# Minibinder replacements against a nucleoid-associated protein

The target is a nucleoid-associated protein from the Microgenomates group.

Target sequence: MGLLDGVKQLGDLNQMRKTAQQIQSQLAAERVEVVKQTSKGTLKIVLTGDQKVLEVSLDGVRDYELEAALGEALYKSQMVAASKLQQLSGGMGGLMGGGGQ

Starting binder sequence: SDEEEERLILARIAFFERVVAEFQDAYERFRSGDGVSAEEFSAALQRGRLAIDQLERLLAELERLRRRARR

Backbone model:
Amino acid sequence: MGLLDGVKQLGDLNQMRKTAQQIQSQLAAERVEVVKQTSKGTLKIVLTGDQKVLEVSLDGVRDYELEAALGEALYKSQMVAASKLQQLSGGMGGLMGGGGQ
Amino acid sequence: SDEEEERLILARIAFFERVVAEFQDAYERFRSGDGVSAEEFSAALQRGRLAIDQLERLLAELERLRRRARR
């Protein structure tokens, strides 16, 4: 008997993947807007529900370089989190000898 | 040895099973409006997607190992 009590079969994993992808797509269709008054003007930031940058503007003028930079920072943060989770899976599985990778 | 390799694979599977369970719980709480922010849920979804990918790879690896060990 397999050791996957919460995930039974490879087919069950494929269905979970499809469900997670559908949820991600729904989040990608959502918009989150923040508007702040600053000493330099009215700052507006728009993200998708899954944290992609759609707009960074000041007084209605988009700053495409800042949009790209913020998007890259969010992506890199996500990559660090993914790398850490992988590292923990190896460390937890091989505490005495597994280590690190 | 094949036995040691299998134990390591099974331990990783167990780890990622817990991550998937955490995502499922976060999803249910998010749908019910029960104490999960959008930021917390987005993080749980990303970890859950990674865990599902890893479980597929680990299950395939376990199957190959068990076939090899029987030969």

All structures and binding outcomes here are model predictions, not measurements.

## The binder's first helix and the target's L85 and I23 patches

Trial 1 makes two replacements in the binder, I13→E and F15→L. In the starting design, our first reference, I13 rests on target L4, and F15 sits among target L85, L88, S89 and M92. Our model estimates that the pair diminishes binding, so the reference stays. The variant cannot be placed reliably on the target. A charge beside a leucine and a smaller side chain in a greasy patch could each be responsible.

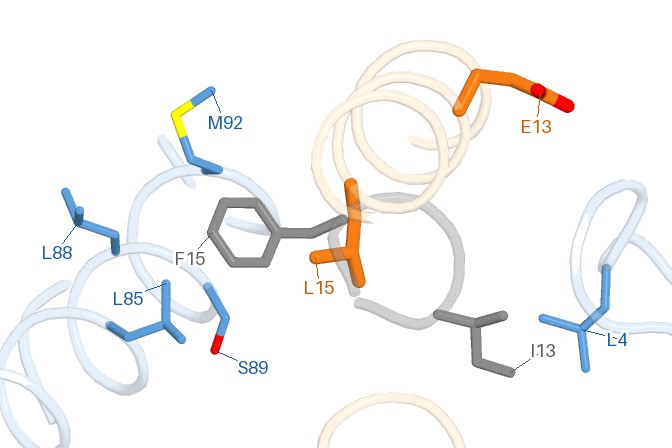
I13→E and F15→L overlaid on the reference pose near target L4, L85, L88, S89 and M92, with old side chains gray, new ones orange and target residues blue. Throughout, dashed lines are the polar contacts of just the one model drawn; the text goes by what most predictions agree on, which may be fewer bonds.

Trial 2 combines F15→H, in the same patch, with R49→H, where the arginine hydrogen-bonds to target Q24. Predicted binding is down against the reference, and neither is kept. No dependable pose emerges. Histidine is more polar than phenylalanine and may suit the target's leucines poorly, though its shorter reach at position 49 could also matter.

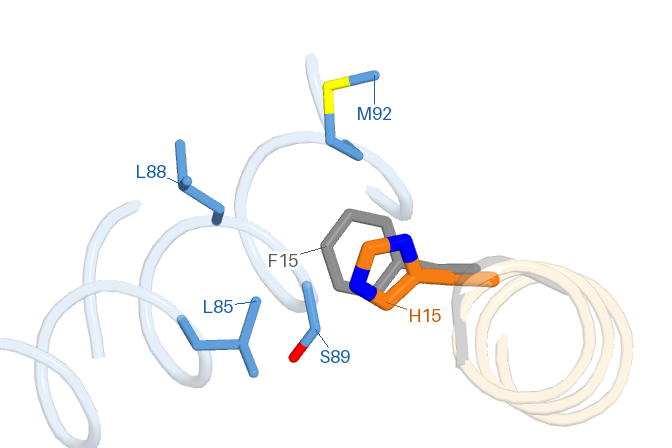
F15→H overlaid on the reference pose, with target L85, L88, S89 and M92.

Trial 3 makes Y27→K and E39→P. Y27 lies against target I23, while E39 has no lasting contact with the target. By the model's reckoning, this variant is a stronger binder, and it becomes the reference. K27 still touches I23, probably through its hydrocarbon stem, and P39 stays off the interface. Binder F41 loses target L27, and binder E56 loses target L13. These contacts do not explain the gain.

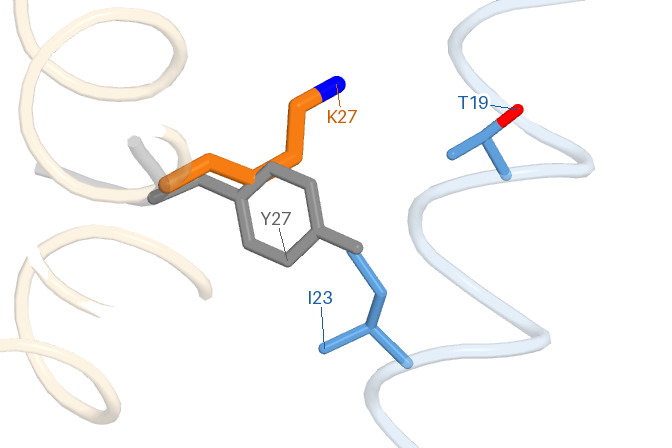
Y27→K beside target T19 and I23.

## The binder's second helix and the target's D50 loop

Trial 4 introduces L50→P and Q54→L. L50 packs against target A82 and L85, and Q54 only grazes target Q86. The predicted effect on binding is a large reduction, so both are dropped. The model finds no convincing arrangement for the complex. Proline lacks the backbone hydrogen needed in mid-helix, which makes distortion a likely cause, although this trial does not separate the replacements.

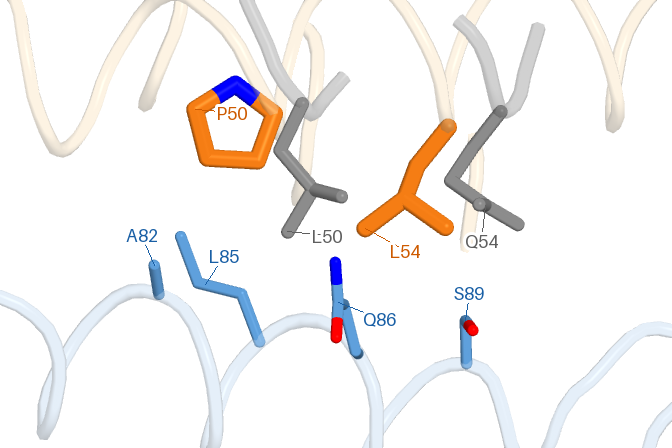
L50→P and Q54→L with target A82, L85, Q86 and S89.

Trial 5 pairs F41→M with S42→D. F41 touches target I23, and S42 just brushes the target's loop at G49, D50 and Q51. Our model estimates that the pair boosts binding, giving a new reference. M41 reaches both I23 and L27 of the target, while D42 lies against L27 and D50 and hydrogen-bonds to Q51. Binder F30 and L50 gain target L27 and Q86 respectively, although binder F16 and R49 lose some packing. Flexible methionine may fit this surface better, and aspartate may secure the loop.

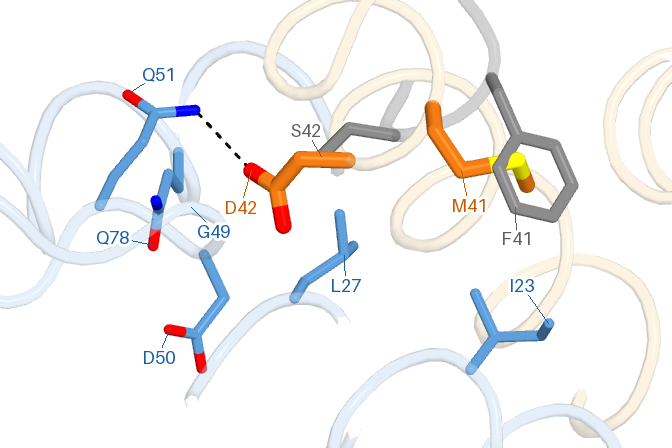
F41→M and S42→D with target I23, L27, G49, D50 and Q51.

Trial 6 makes F16→Y and Q46→R. F16 rests on target S89, and Q46 scarcely reaches target Q78. Predicted binding is up, and both replacements enter the reference. Y16 keeps its packing and adds a hydrogen bond to S89. R46 lies along Q78 and hydrogen-bonds to it and to the backbone of target D50. Both changes plausibly help by bringing a polar group within reach of a partner.

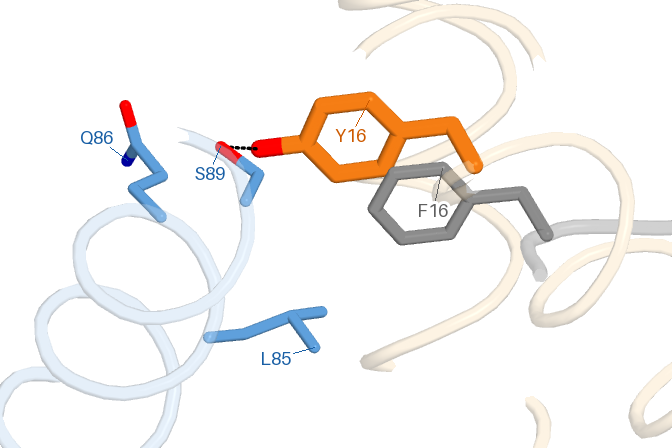
F16→Y beside target L85, Q86 and S89.

## The target's L13 to L27 helix and the interface edges

Trial 7 tests R18→L with L55→I. R18 touches target M96, and L55 sits against target V7 and L13. By the model's reckoning, the variant is a far weaker binder, and it is set aside. Without a trustworthy pose, the cause is uncertain. Isoleucine branches close to the backbone and may fit less well than leucine, while losing R18 removes a surface charge.

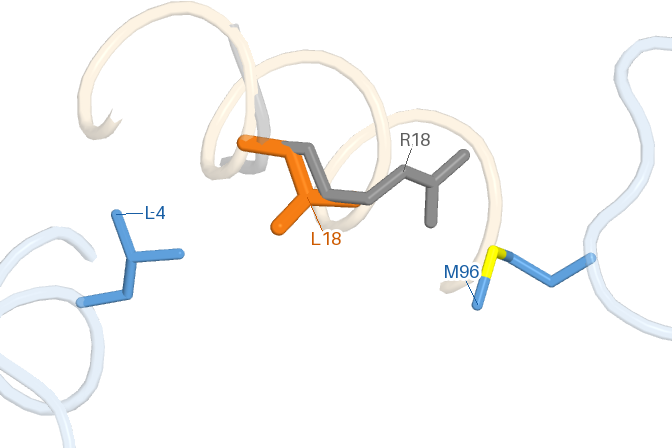
R18→L overlaid on the reference pose, with target L4 and M96.

Trial 8 makes R12→W and F23→N. R12 lies against target G90, and F23 covers target A20 and I23. The computed effect on binding is a large reduction, leaving the reference unchanged. The binder's position becomes uncertain. Small, polar asparagine probably cannot cover the nonpolar patch as phenylalanine does, and tryptophan may also crowd the region around G90.

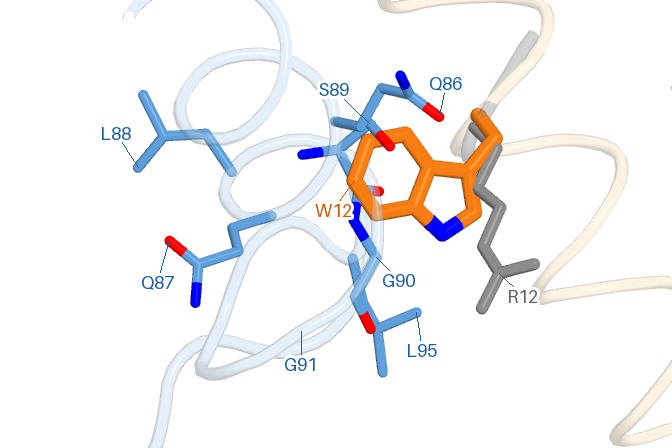
R12→W overlaid on the reference pose near target L88, S89, G90 and G91.

Trial 9 introduces F30→Y and L59→Y. F30 rests on target L27, while L59 skims target V7, Q9 and L13. Our model estimates that the pair greatly diminishes binding, and neither is retained. There is no reliable complex to inspect. A hydroxyl may be unwelcome beside L27, or the ring at position 59 may be too bulky.

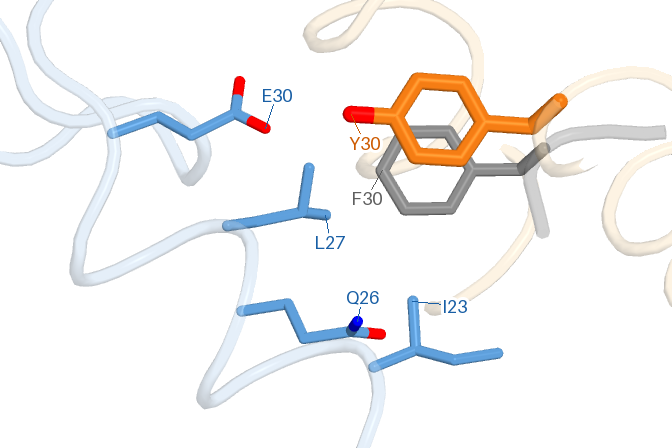
F30→Y overlaid on the reference pose, with target I23, Q26, L27 and E30.

Trial 10 combines L45→E with L59→G. L45 packs against target A20 and Q24, and L59 has the same light contacts as before. Predicted binding is sharply down, so the reference stands. Again no pose is convincing. Burying glutamate against alanine would cost it its surrounding water, and glycine tends to loosen helices, so either could contribute.

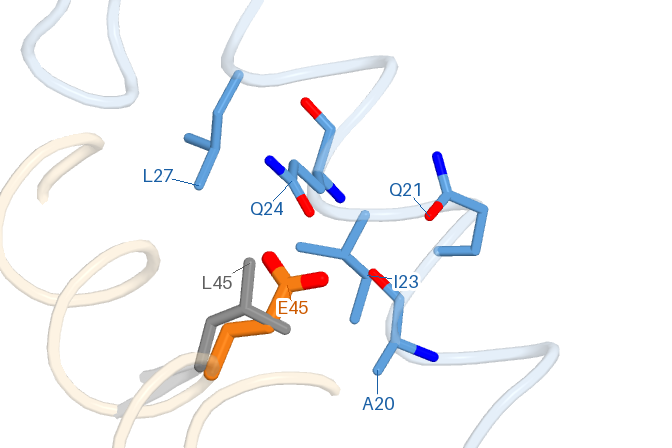
L45→E overlaid on the reference pose near target A20, I23 and Q24.

Trial 11 makes Y16→H and L55→A. Y16 touches and hydrogen-bonds to target S89, and L55 contacts target V7 and L13. By the model's reckoning, this is a much weaker binder, and it is discarded. H16 preserves both interactions with S89, but A55 reaches only L13, and binder L50 loses target Q86. Lost nonpolar bulk at position 55 is a reasonable suspect, though the smaller ring at 16 may share the blame.

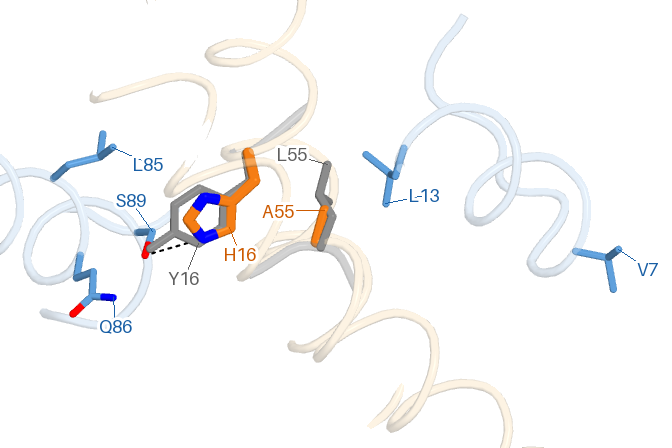
Y16→H and L55→A with target V7, L13, L85, Q86 and S89.

Trial 12 brings E28→A, V36→I, L45→V and R49→L. E28 and V36 make no persistent target contact, L45 touches target A20 and Q24, and R49 hydrogen-bonds to that Q24. The predicted effect on binding is an improvement, and all four pass into the reference. V45 keeps the old contacts and adds target I23, which binder F30 now reaches too. L49 trades the hydrogen bond for packing against target R17 and A20. Closer nonpolar fit is the likely reason, although A28 and I36, still off the interface, could help indirectly.

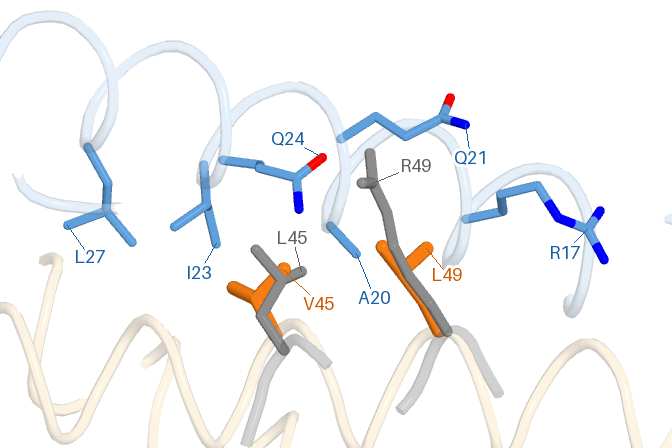
L45→V and R49→L with target R17, A20, I23 and Q24.

## The polar rim around target Q51, Q78 and R17

Trial 13 makes L8→I, K27→E, F30→H and R46→L. L8 grazes target M96, K27 touches target I23, and F30 covers target I23 and L27. R46 hydrogen-bonds to target Q78 and the D50 backbone, close to the like charge of target K52. Our model estimates that the set greatly diminishes binding, so none is kept. I8 has no regular contact, E27 touches target T19 and I23, and H30 exchanges L27 for a hydrogen bond to target Q26. L46 retains only packing against Q78. The losses at 30 and 46 probably outweigh the new contacts and any relief of charge repulsion.

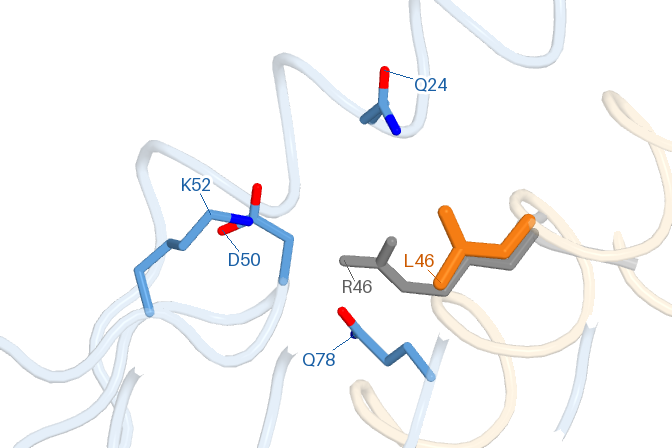
R46→L with target Q24, D50, K52 and Q78.

Trial 14 introduces Y16→N, F30→Q, A38→I and R46→N. On the target, Y16 engages S89, F30 covers I23 and L27, A38 brushes L27 and G49, and R46 bridges D50 and Q78. Predicted binding is far below that of the reference, which stays. N16 and Q30 hardly reach the target, and N46 hydrogen-bonds to target Q24 instead. I38 gains packing against target E30 and G49, apparently too little to offset the smaller side chains elsewhere.

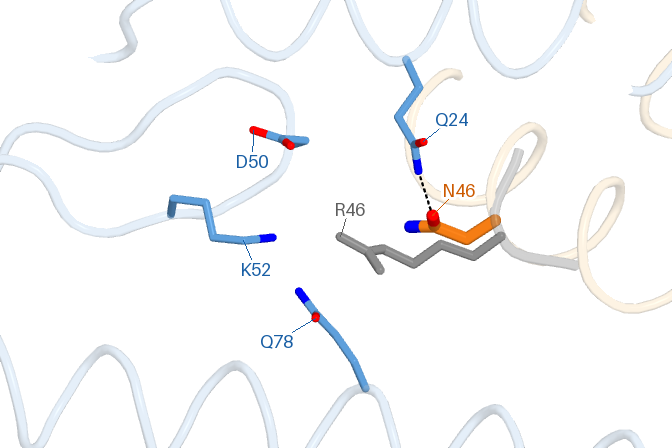
R46→N with target Q24, D50, K52 and Q78.

Trial 15 pairs K27→E with D42→S. K27 touches target I23, while D42 rests against target D50 and hydrogen-bonds to target Q51. By the model's reckoning, the variant binds about as well as the reference, which is retained. E27 adds target T19, and S42 keeps only D50. Binder R46 gives up its hydrogen bonds to target D50 and Q78, moves away from target K52 and bonds to Q51, which may compensate. The result also suggests that K27→E is not the main problem in trial 13.

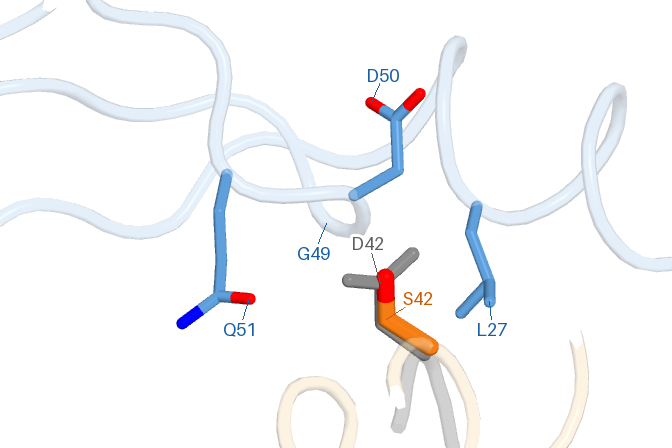
D42→S beside target L27, G49, D50 and Q51.

Trial 16 makes V19→W, V20→Y, D42→Y and D53→Q. V19 touches target L85, V20 touches target M16, D42 meets the target's loop, and D53 forms a salt bridge with target R17. The computed effect on binding is a large reduction, and the set is dropped. All the new rings find contacts, with Y20 extending to target L3 and L13. However, Y42 makes no hydrogen bond to Q51, Q53 only grazes R17, and binder R46 and R47 lose target D50 and L85 respectively. The added bulk may displace useful interactions, compounding the loss of the salt bridge.

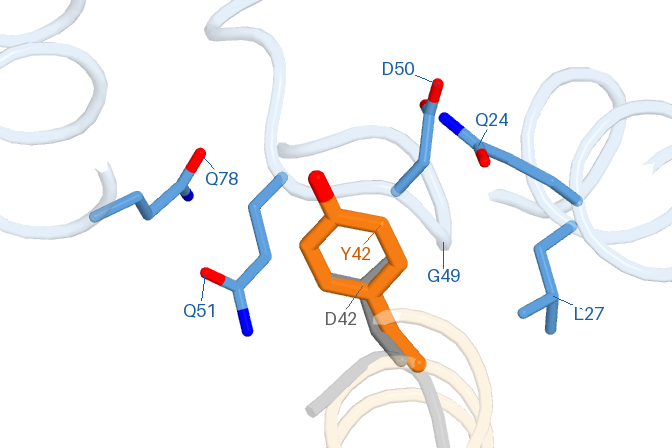
D42→Y with target L27, G49, D50, Q51 and Q78.

Trial 17 combines L49→A with I52→L. L49 touches target R17 and A20, and I52 sits among target L13, M16 and R17. Our model estimates that the pair leaves binding essentially unchanged, so the reference stays. A49 falls out of steady contact, while L52 keeps the same neighbours and adds a backbone hydrogen bond to R17. Either the packing at 49 is dispensable, or the change at 52 makes up for it.

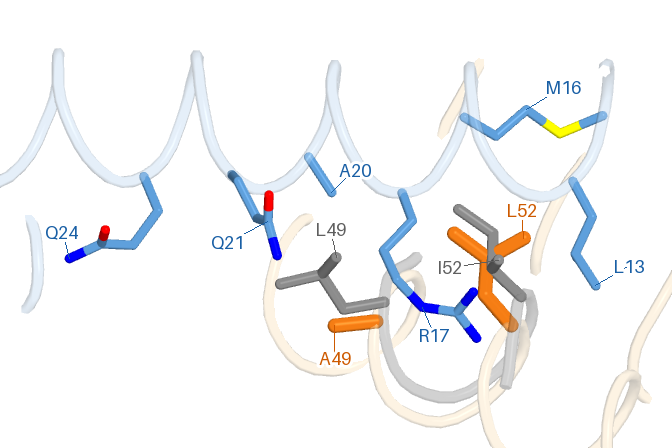
L49→A and I52→L with target L13, M16, R17 and A20.

## The whole interface

The best design is the one from trial 12, predicted to bind far better than the start. It carries F16→Y, Y27→K, E28→A, V36→I, E39→P, F41→M, S42→D, L45→V, Q46→R and R49→L.

Final binder sequence: SDEEEERLILARIAFYERVVAEFQDAKARFRSGDGISAPEMDAAVRRGLLAIDQLERLLAELERLRRRARR

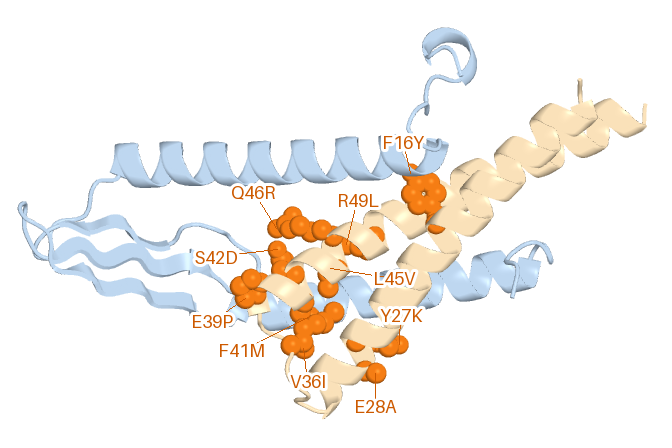
The final complex, with the target pale blue, the binder pale orange and side chains that differ from the start as orange spheres.

Because every trial changes several residues, preferences at single positions remain inferences. The predictions favor a nonpolar face along the target's L13 to L27 helix, with phenylalanines at binder positions 23 and 30 and moderately sized side chains at V20, M41, V45, I52 and L55. Binder F15, V19 and L50 cover a second patch around target L85.

Around these patches, the predictions favor polar groups that reach a partner: binder Y16 to target S89, binder D42 and R46 to the target's D50 loop and Q78, and acidic binder D53 and E56 to target R17. Binder positions 27 and 49 appear more tolerant, as does 42 for a small polar residue.

The changes to avoid in the binder, on these predictions, are polar or charged groups at 23, 30 and 45, smaller side chains at 15, 16, 46 and 55, bulky rings introduced together at 19, 20 and 42, and proline in the middle of the second helix.